# Shaping a minibinder against an SRPBCC family protein

The binder covered a mostly helical stretch of an SRPBCC family protein from Actinomycetota, where leucines, prolines and a valine lay among positively charged arginines.

Target sequence: MQPVTVSIDVPQTPEQVYDFLDVMAHHERFTDHYLTDWRYNGPDHGKGSSATVTAALGGTKTEVTIEVVEVDAPRRIMERNVSAAGRRLAHGTYTIEPLPDGGRRVAFTYSWVRAPLPDRLLAPVVRATMRRANRTVMQRLATELARYAAS

Starting minibinder (82 residues): SSEAEEKFISEVRKLERKAAKAGFDPKDKEKFGEEVKKLAKKYGIDPGIDPEAAFELMKDNPEDFVEELEKEEEEEDDDDDD

Structure prediction before any mutation:
């Protein structure tokens, strides 16, 4: 299955963006339109920080375990997502790139490492649903970054 | 098998493209379901979904489905070695 990438342009510094994203508990603030029941494990930030959540997409609910597996401050955070009782394995990668005007492009890429057969059969619908949910994630992230930078 | 699954997915995608080209006409739902079930038997694969429910999901999001389908086709062409 082909990955899904969404992005948003923000005026914050790369350190402000990275430091906000690097705390697992901050993610609840900008994903609660479809992720609920957050239970945190491991360190509060950085590699090895983890959460288990309930994801509601396309009229179904599934448990997802999210773990930060790679970091490259202040440019990149990669999460491993396990769901569908282990049948779905994916990466969610945040990248933070400079813009010519001094702002930052924050991108989020969802990539399937292992996709269950239903995902592959309905790939266009699954990708469209994910893209829509993740566009909302980026809009809410921009709002939270503005609050974080002002505090 | 991985090969049988890829062939099954390819054949189902053809049915989905046909349904999309027809605008996801509700009259086609039962035939779509029957064709997917025939392919599932041919390849010995449980699709893990109800094909008519899958048709309804696509019909409820037709513009988004077509857009993602077109993106998938463009990326396949870019990956083709000629």
């Amino acid at each position: 299955m082909q990955p899904v990438t969404v992005s948003i342009d923000v005026p914050q510094t790369p350190e402000q963006v990275y430091d906000f994203l690097d705390v697992m508990a901050h993610h609840e603030r900008f994903t609660d339109h479809y992720l609920t029941d957050w239970r945190y494990n491991g360190p509060d930030h950085g590699k090895g920080s983890s959460a288990t959540v309930t994801a509601a997409l396309g009229g179904t609910k599934t448990e997802v375990t999210i773990e930060v597996v790679e970091v490259d401050a202040p440019r990149r955070i990669m999460e491993r997502n396990v769901s569908a009782a282990g049948r779905r394995l994916a990466h969610g990668t945040y990248t933070i790139e400079p813009l010519p005007d001094g702002g930052r492009r924050v991108a989020f890429t969802y990539s399937w490492v292992r996709a269950p057969l239903p995902d592959r059969l309905l790939a266009p619908v699954v990708r469209a649903t994910m893209r829509r949910a993740n566009r909302t994630v980026m809009q809410r992230l921009a709002t939270e970054l503005a609050r974080y930078a002002a505090s | 098998s991985s090969e049988a699954e890829e062939k099954f997915i390819s054949e189902v995608r053809k049915l989905e493209r046909k349904a999309a080209k027809a605008g996801f006409d509700p009259k086609d739902k039962e035939k779509f379901g029957e064709e997917v079930k025939k392919l599932a038997k041919k390849y010995g694969i449980d699709p893990g979904i109800d094909p008519e429910a899958a048709f309804e999901l696509m019909k409820d999001n037709p513009e988004d489905f077509v857009e993602e389908l077109e993106k998938e086709e463009e990326e396949e062409d870019d990956d083709d070695d000629d």

All structures and outcomes were computed rather than measured, with each change judged by how the modelled interface responded.

Below, residues numbered above 100 belong to the target, and the rest to the binder unless stated otherwise. Initially, the binder's first helix lay along Leu117, Arg120 and Leu121, its third met Leu122 and Val125, and its fourth reached from Pro124 to Arg132. Each trial altered the current lead, beginning with this design.

## Trial 1

I9R, D46T, F65M and E75L together left the prediction essentially unchanged and were not kept. In the first helix, Ile9 had touched Leu117, Arg120 and Leu121; arginine retained Leu121 but brought a like charge near Arg120. In the fourth, Met65 added Ala128 to phenylalanine's contacts with Pro124 and Val125. Thr46 and Leu75 stayed clear of the target. Opposing effects may have cancelled.

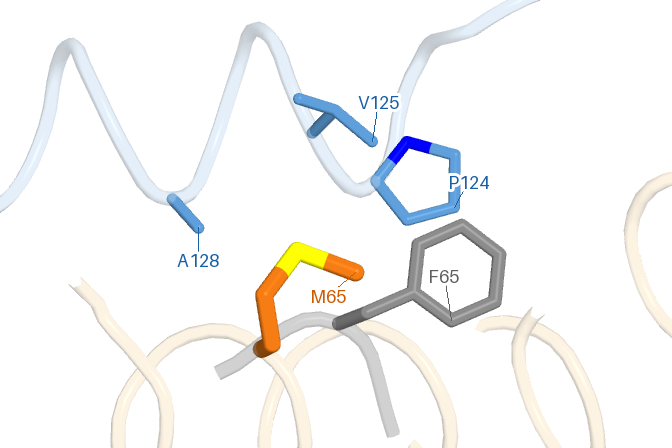
F65M beside Pro124, Val125 and Ala128, with the old side chain gray, the new one orange and target residues blue. Here and below, any dashes link polar atoms that lie close in one sampled model; the text counts only contacts that most of the models share.

## Trial 2

I45D and P47M produced a large predicted loss and were dropped. Both original loop residues had only grazed the target around Leu117, and the variant could not be placed reliably. Such light contacts explained little, though isoleucine and the rigid proline may have supported the loop's shape.

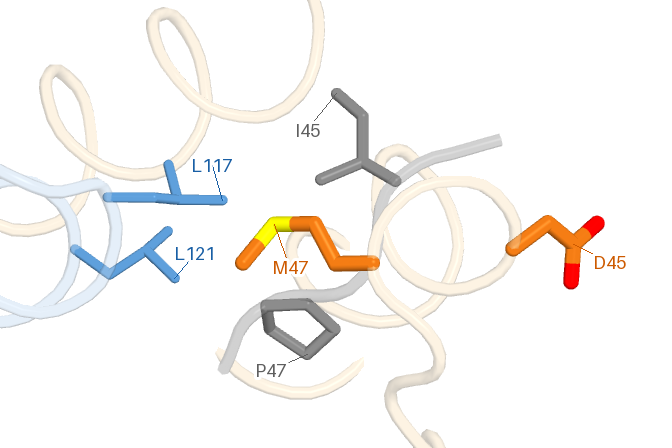
P47M and I45D laid onto the earlier pose, near Leu117 and Leu121.

## Trial 3

The calculation disfavored E16F with E72Y, so the starting design stayed. Both glutamates had been marginal to the interface. Phe16 now rested against Leu122, and Tyr72 against Ala123 and Pro124. However, Arg13 lost its hydrogen bond to the Leu121 backbone and its contact with Pro124, suggesting that the rings disturbed an existing fit.

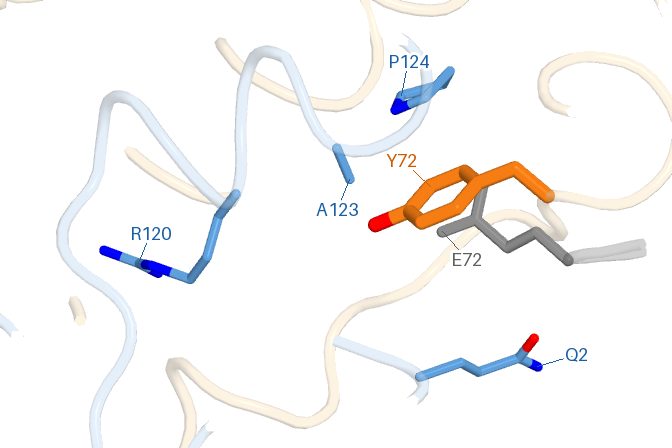
E72Y with the target's Gln2, Arg120, Ala123 and Pro124.

## Trial 4

N61L and E68S gave a predicted gain, and this variant became the current lead. Asn61, in the loop before the fourth helix, had only brushed Arg132, whereas leucine settled against Pro124 and Val125. Ser68 gave up glutamate's salt bridges to Arg127 and Arg131, while Asp64 switched from Arg132 to Arg131. Covering nonpolar surface may have outweighed the lost charge pairs, although neither mutation was tested alone.

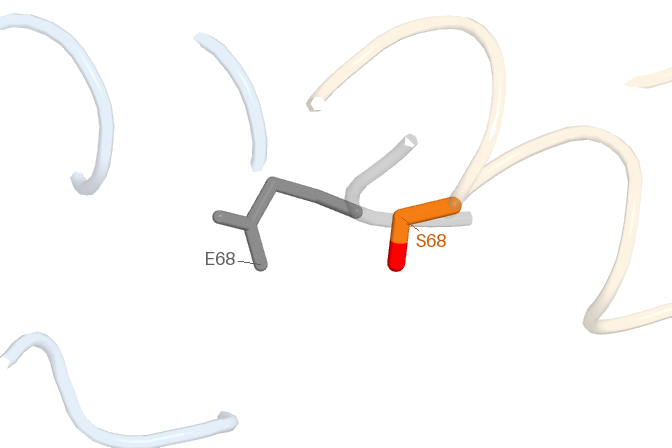
E68S, with the old binder laid onto the new pose and no target residue close enough to draw.

## Trial 5

With P47I, A54L, L61Y and L69T, the design was expected to be a much weaker binder and was discarded. It adopted a different pose: Leu54 met Val125 where alanine had met Leu122, and Tyr61 lay against Arg131, Arg132 and Arg135, away from leucine's nonpolar partners. Ile47 only skimmed Leu122, and Thr69 made no lasting contact. The shift prevented blaming any one mutation.

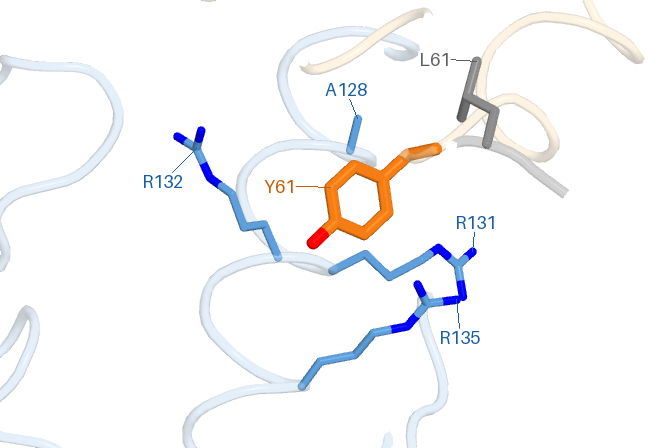
L61Y near Ala128, Arg131, Arg132 and Arg135, with the old binder laid onto the new pose.

## Trial 6

E16Q, K27E, D28A and D82N brought a predicted loss and were set aside. Gln16 gained a hydrogen bond to the Leu121 backbone, while the other positions remained off the interface. Meanwhile, Ile49 lost Leu121 and Leu122, and Glu5 lost Leu117. The new bond apparently did not make up for the reduced nonpolar contact.

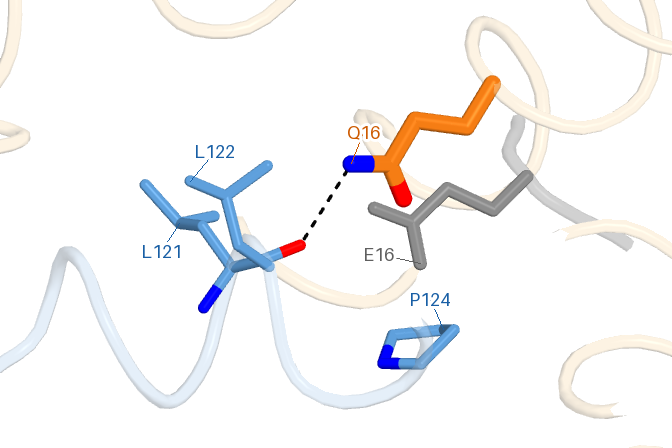
E16Q beside Leu121, Leu122 and Pro124.

## Trial 7

E6K and F65Q were disfavored by the calculation and not retained. Glu6 had formed a salt bridge with Arg120, which a positive lysine could not replace. Phe65 had lain against Arg127, Ala128 and Arg131; glutamine kept Ala128 and hydrogen-bonded to Arg127, but Asp64 lost its bridge to Arg131. Poorer charge pairing and reduced hydrophobic bulk were both plausible causes.

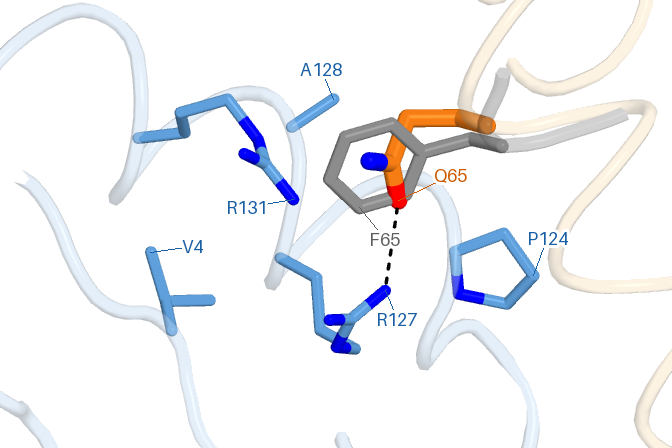
F65Q with the target's Val4, Pro124, Arg127, Ala128 and Arg131.

## Trial 8

E5S, E6S, D46F and P47K caused a large predicted loss, leaving the current lead in place. No dependable binding arrangement emerged. The serines removed the side chains that had touched Leu117 and paired with Arg120, while the other mutations altered the loop bordering Leu117. Either pair could have been responsible.

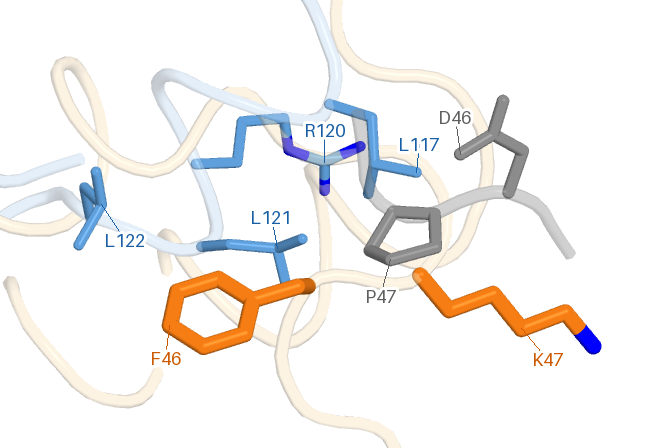
D46F and P47K laid onto the earlier pose, near Leu117, Arg120, Leu121 and Leu122.

## Trial 9

The variant with F8L, I49F, K71E and E75A was expected to be a stronger binder and became the current lead. Lys71 had lacked a stable partner, but glutamate formed salt bridges with Arg127 and Arg131. In the loop, Phe49 kept isoleucine's partners, Pro118, Leu121 and Leu122, perhaps covering them more fully. Leu8 retained Leu121 but released Leu117, and Ala75 picked up the target's Gln2. Leu61 also moved toward Thr129. Better charge matching and a larger hydrophobic side chain may both have helped.

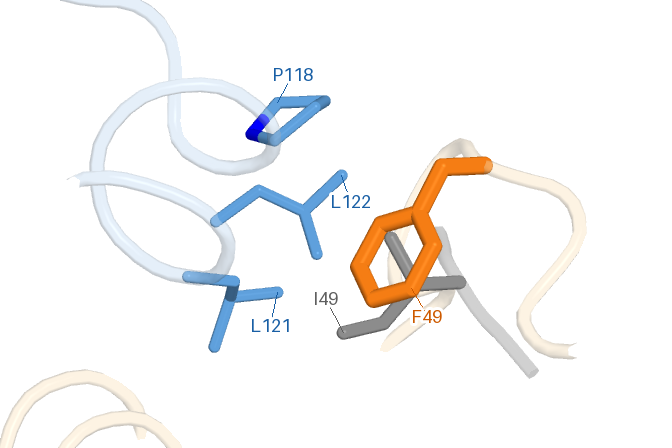
I49F against Pro118, Leu121 and Leu122.

## Trial 10

A large predicted loss followed I9V, V12I and M58K, and none was kept. The shorter Val9 no longer reached Leu117, while Ile12 touched Leu121 as valine had. Lys58, in the third helix, still met Val125 but put a charge where methionine had offered a nonpolar surface. That mismatch may have been costly even though the contact survived.

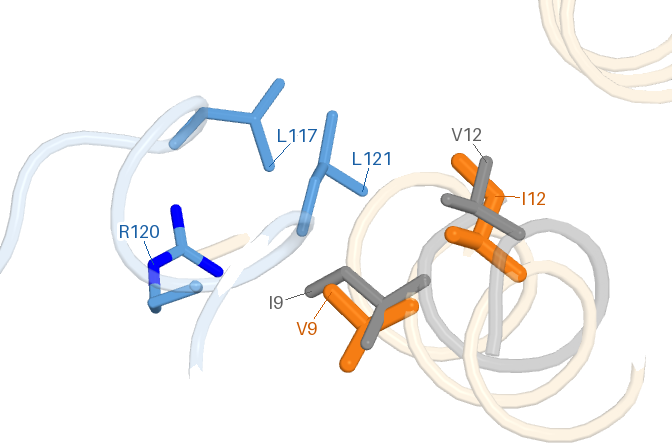
I9V and V12I beside Leu117, Arg120 and Leu121.

## Trial 11

The calculation disfavored E16L, F49M and L61E, so the current lead stood. Leu16 gained firmer contact with Pro124, but Met49 abandoned Pro118 and Leu121 for a position against Leu122 and Val125. Glu61 kept Arg132 while losing leucine's contacts with Ala128 and Thr129, and Arg13 lost its bond to the Arg120 backbone. Both loops seemed less well seated.

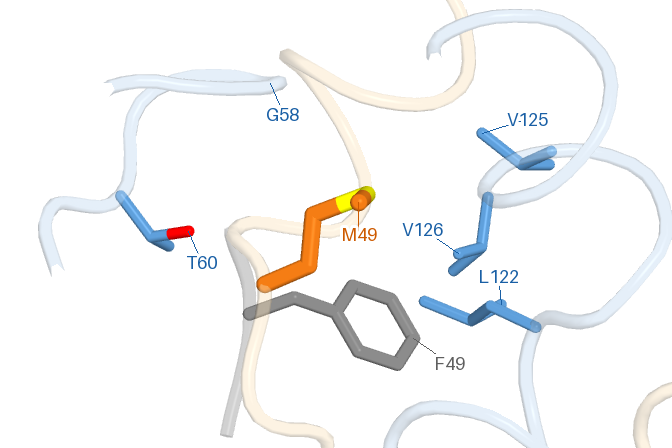
F49M near the target's Gly58, Thr60, Leu122, Val125 and Val126, with the old binder laid onto the new pose.

## Trial 12

L61F, F65M and S68N yielded a predicted gain and were carried forward as the current lead. Phe61 presented a broader face to leucine's partners, Ala128, Thr129 and Arg132, while Met65 preserved contact with Pro124 and Val125. Ser68 had by now engaged Pro124, Arg127 and Arg131; asparagine hydrogen-bonded to both arginines and added a bond to the Pro124 backbone, as its amide can both donate and accept. These changes apparently outweighed losing the salt bridges from Asp64 to Arg135 and Glu71 to Arg131.

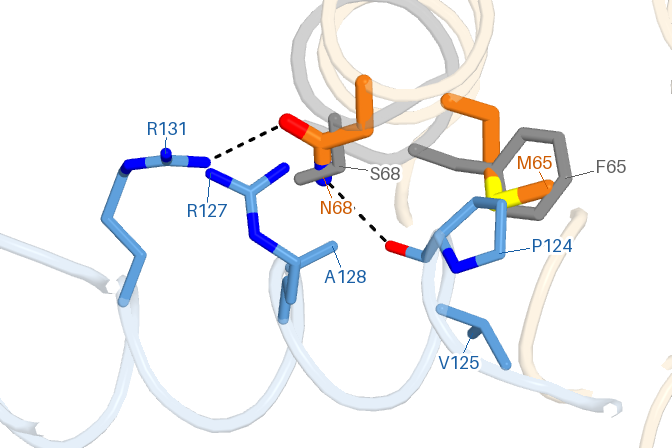
S68N and F65M with Pro124, Val125, Arg127, Ala128 and Arg131.

## Trial 13

L57T and M58W were strongly disfavored by the calculation and were dropped. Leu57 had touched Val125 and the target's Gly58, but threonine only grazed Val125. Trp58 kept methionine's contact with that valine. Shortening one side chain while greatly enlarging its neighbor probably spoiled the third helix's fit.

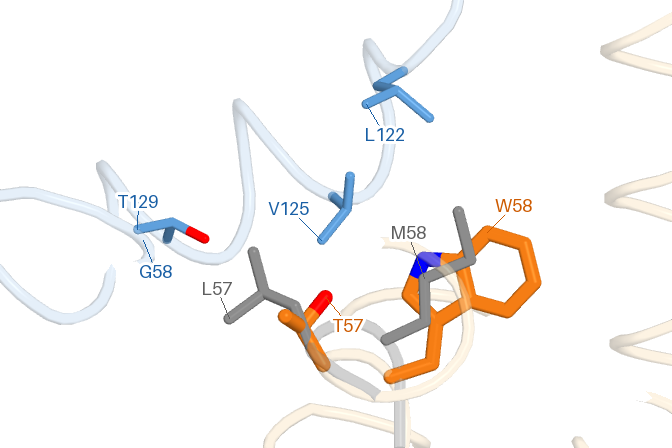
L57T and M58W near the target's Gly58, Leu122, Val125 and Thr129.

## Trial 14

Combining L57Q, F61L and N68D gave a design expected to be a weaker binder, which was not kept. Gln57 retained Val125 but lost the target's Gly58. Leu61 touched Pro124 instead of the Ala128, Thr129 and Arg132 patch, and Asp68 lost asparagine's hydrogen bonds. Aspartate's side chain cannot donate to a backbone carbonyl, and a negative charge near arginines did not guarantee a salt bridge.

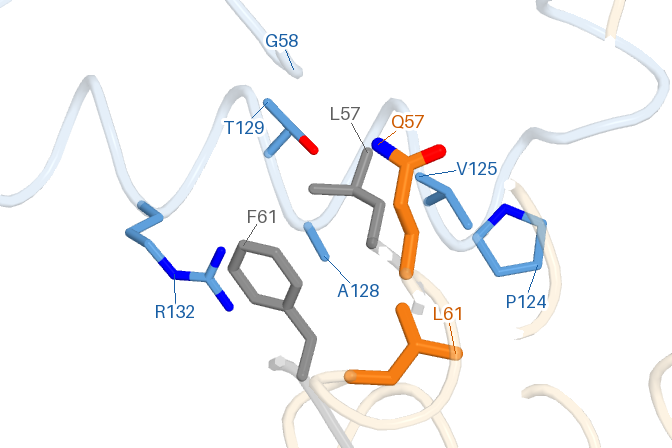
F61L and L57Q with the target's Gly58, Pro124, Val125, Ala128, Thr129 and Arg132.

## Trial 15

L8M, F49M and D60M led to a predicted loss and were discarded. Met8 and Met49 kept their predecessors' partners, while Met60 lost the backbone hydrogen bond to Arg132. New salt bridges appeared from Asp64 to Arg132 and Glu71 to Arg131, so the contacts did not clearly explain the result. Flexible methionines may simply have fitted less snugly.

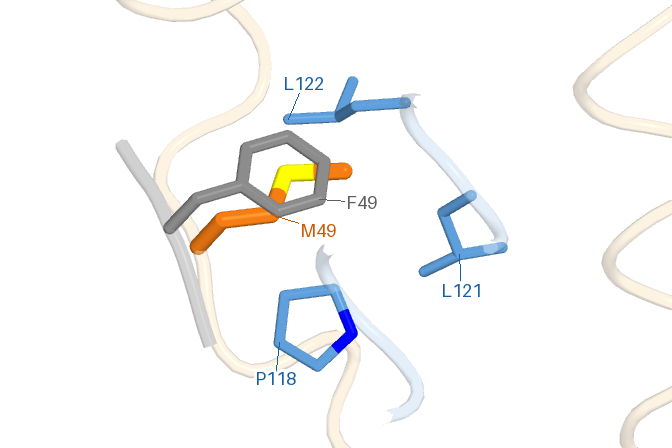
F49M against Pro118, Leu121 and Leu122.

## Trial 16

The calculation strongly disfavored S1Y, A54K, F61N and L69F, and the current lead remained. The variant found no reliable position on the target. Ser1 had hydrogen-bonded to Arg120, Ala54 had touched Leu122, Phe61 had covered Ala128, Thr129 and Arg132, and Leu69 had met Pro124. Replacing nonpolar residues with lysine and asparagine was a plausible cause, though not an isolated one.

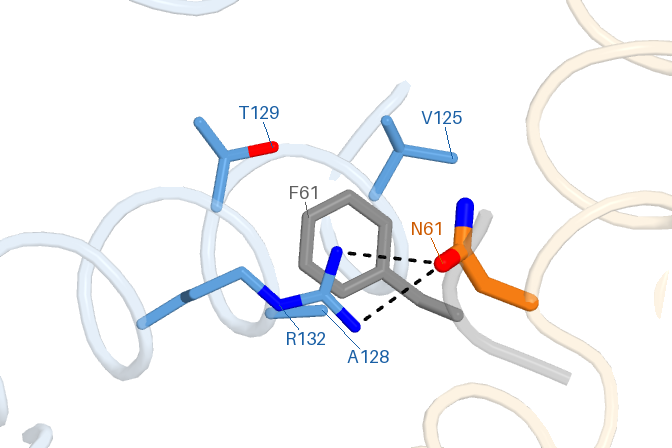
F61N near Val125, Ala128, Thr129 and Arg132.

## Trial 17

F49I, F61N and E71A resulted in a large predicted loss and were not adopted. Ile49 kept the same partners with a smaller side chain. Asn61 traded the ring's broad contact for a hydrogen bond to Arg132, Asp60 lost its own bond to that arginine, and Ala71 gave up the salt bridge to Arg127. All three mutations restored or removed features in ways that probably thinned the interface.

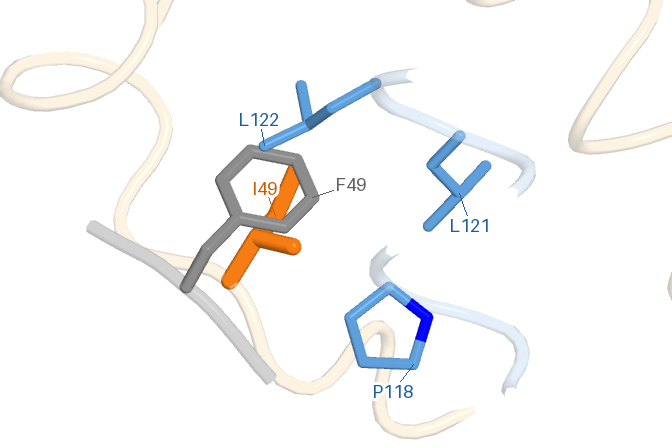
F49I beside Pro118, Leu121 and Leu122.

## What this target wants from a binder

The best design came from trial 12. It carried F8L, I49F, N61F, F65M, E68N, K71E and E75A, with a confidently modelled interface and a large predicted gain over the start.

Final sequence: SSEAEEKLISEVRKLERKAAKAGFDPKDKEKFGEEVKKLAKKYGIDPGFDPEAAFELMKDFPEDMVENLEEEEEAEDDDDDD

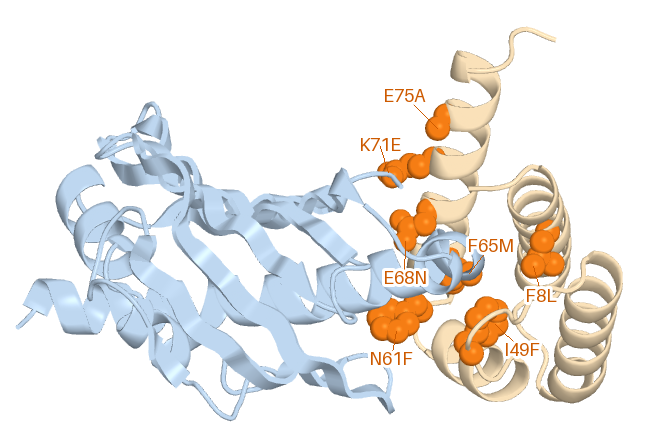
The final complex, with the target pale blue, the binder pale orange and side chains that differ from the start as orange spheres.

Because mutations always came in groups, preferences at single positions remained inferences. The predictions favored hydrophobic cover from Leu117 to Val125: Leu8, Ile9 and Val12 around Leu121, phenylalanine at 49, a small Ala54 against Leu122, Leu57 and Met58 at Val125, and Met65 and Leu69 at Pro124. Phenylalanine at 61 extended this cover over Ala128, Thr129 and Arg132.

Around that core, they favored well-placed polar partners: Glu6 for Arg120, Glu71 for Arg127, Arg13 for the backbone of Arg120 and Leu121, and a neutral Asn68 linking the Pro124 backbone with Arg127 and Arg131.

The calculation disfavored variants that replaced Pro47 or Glu16, put methionine at 49, or introduced polar or charged side chains at 54, 57, 58 or 61. Added hydrogen bonds or salt bridges were generally not predicted to rescue a design whose nonpolar fit had been disturbed.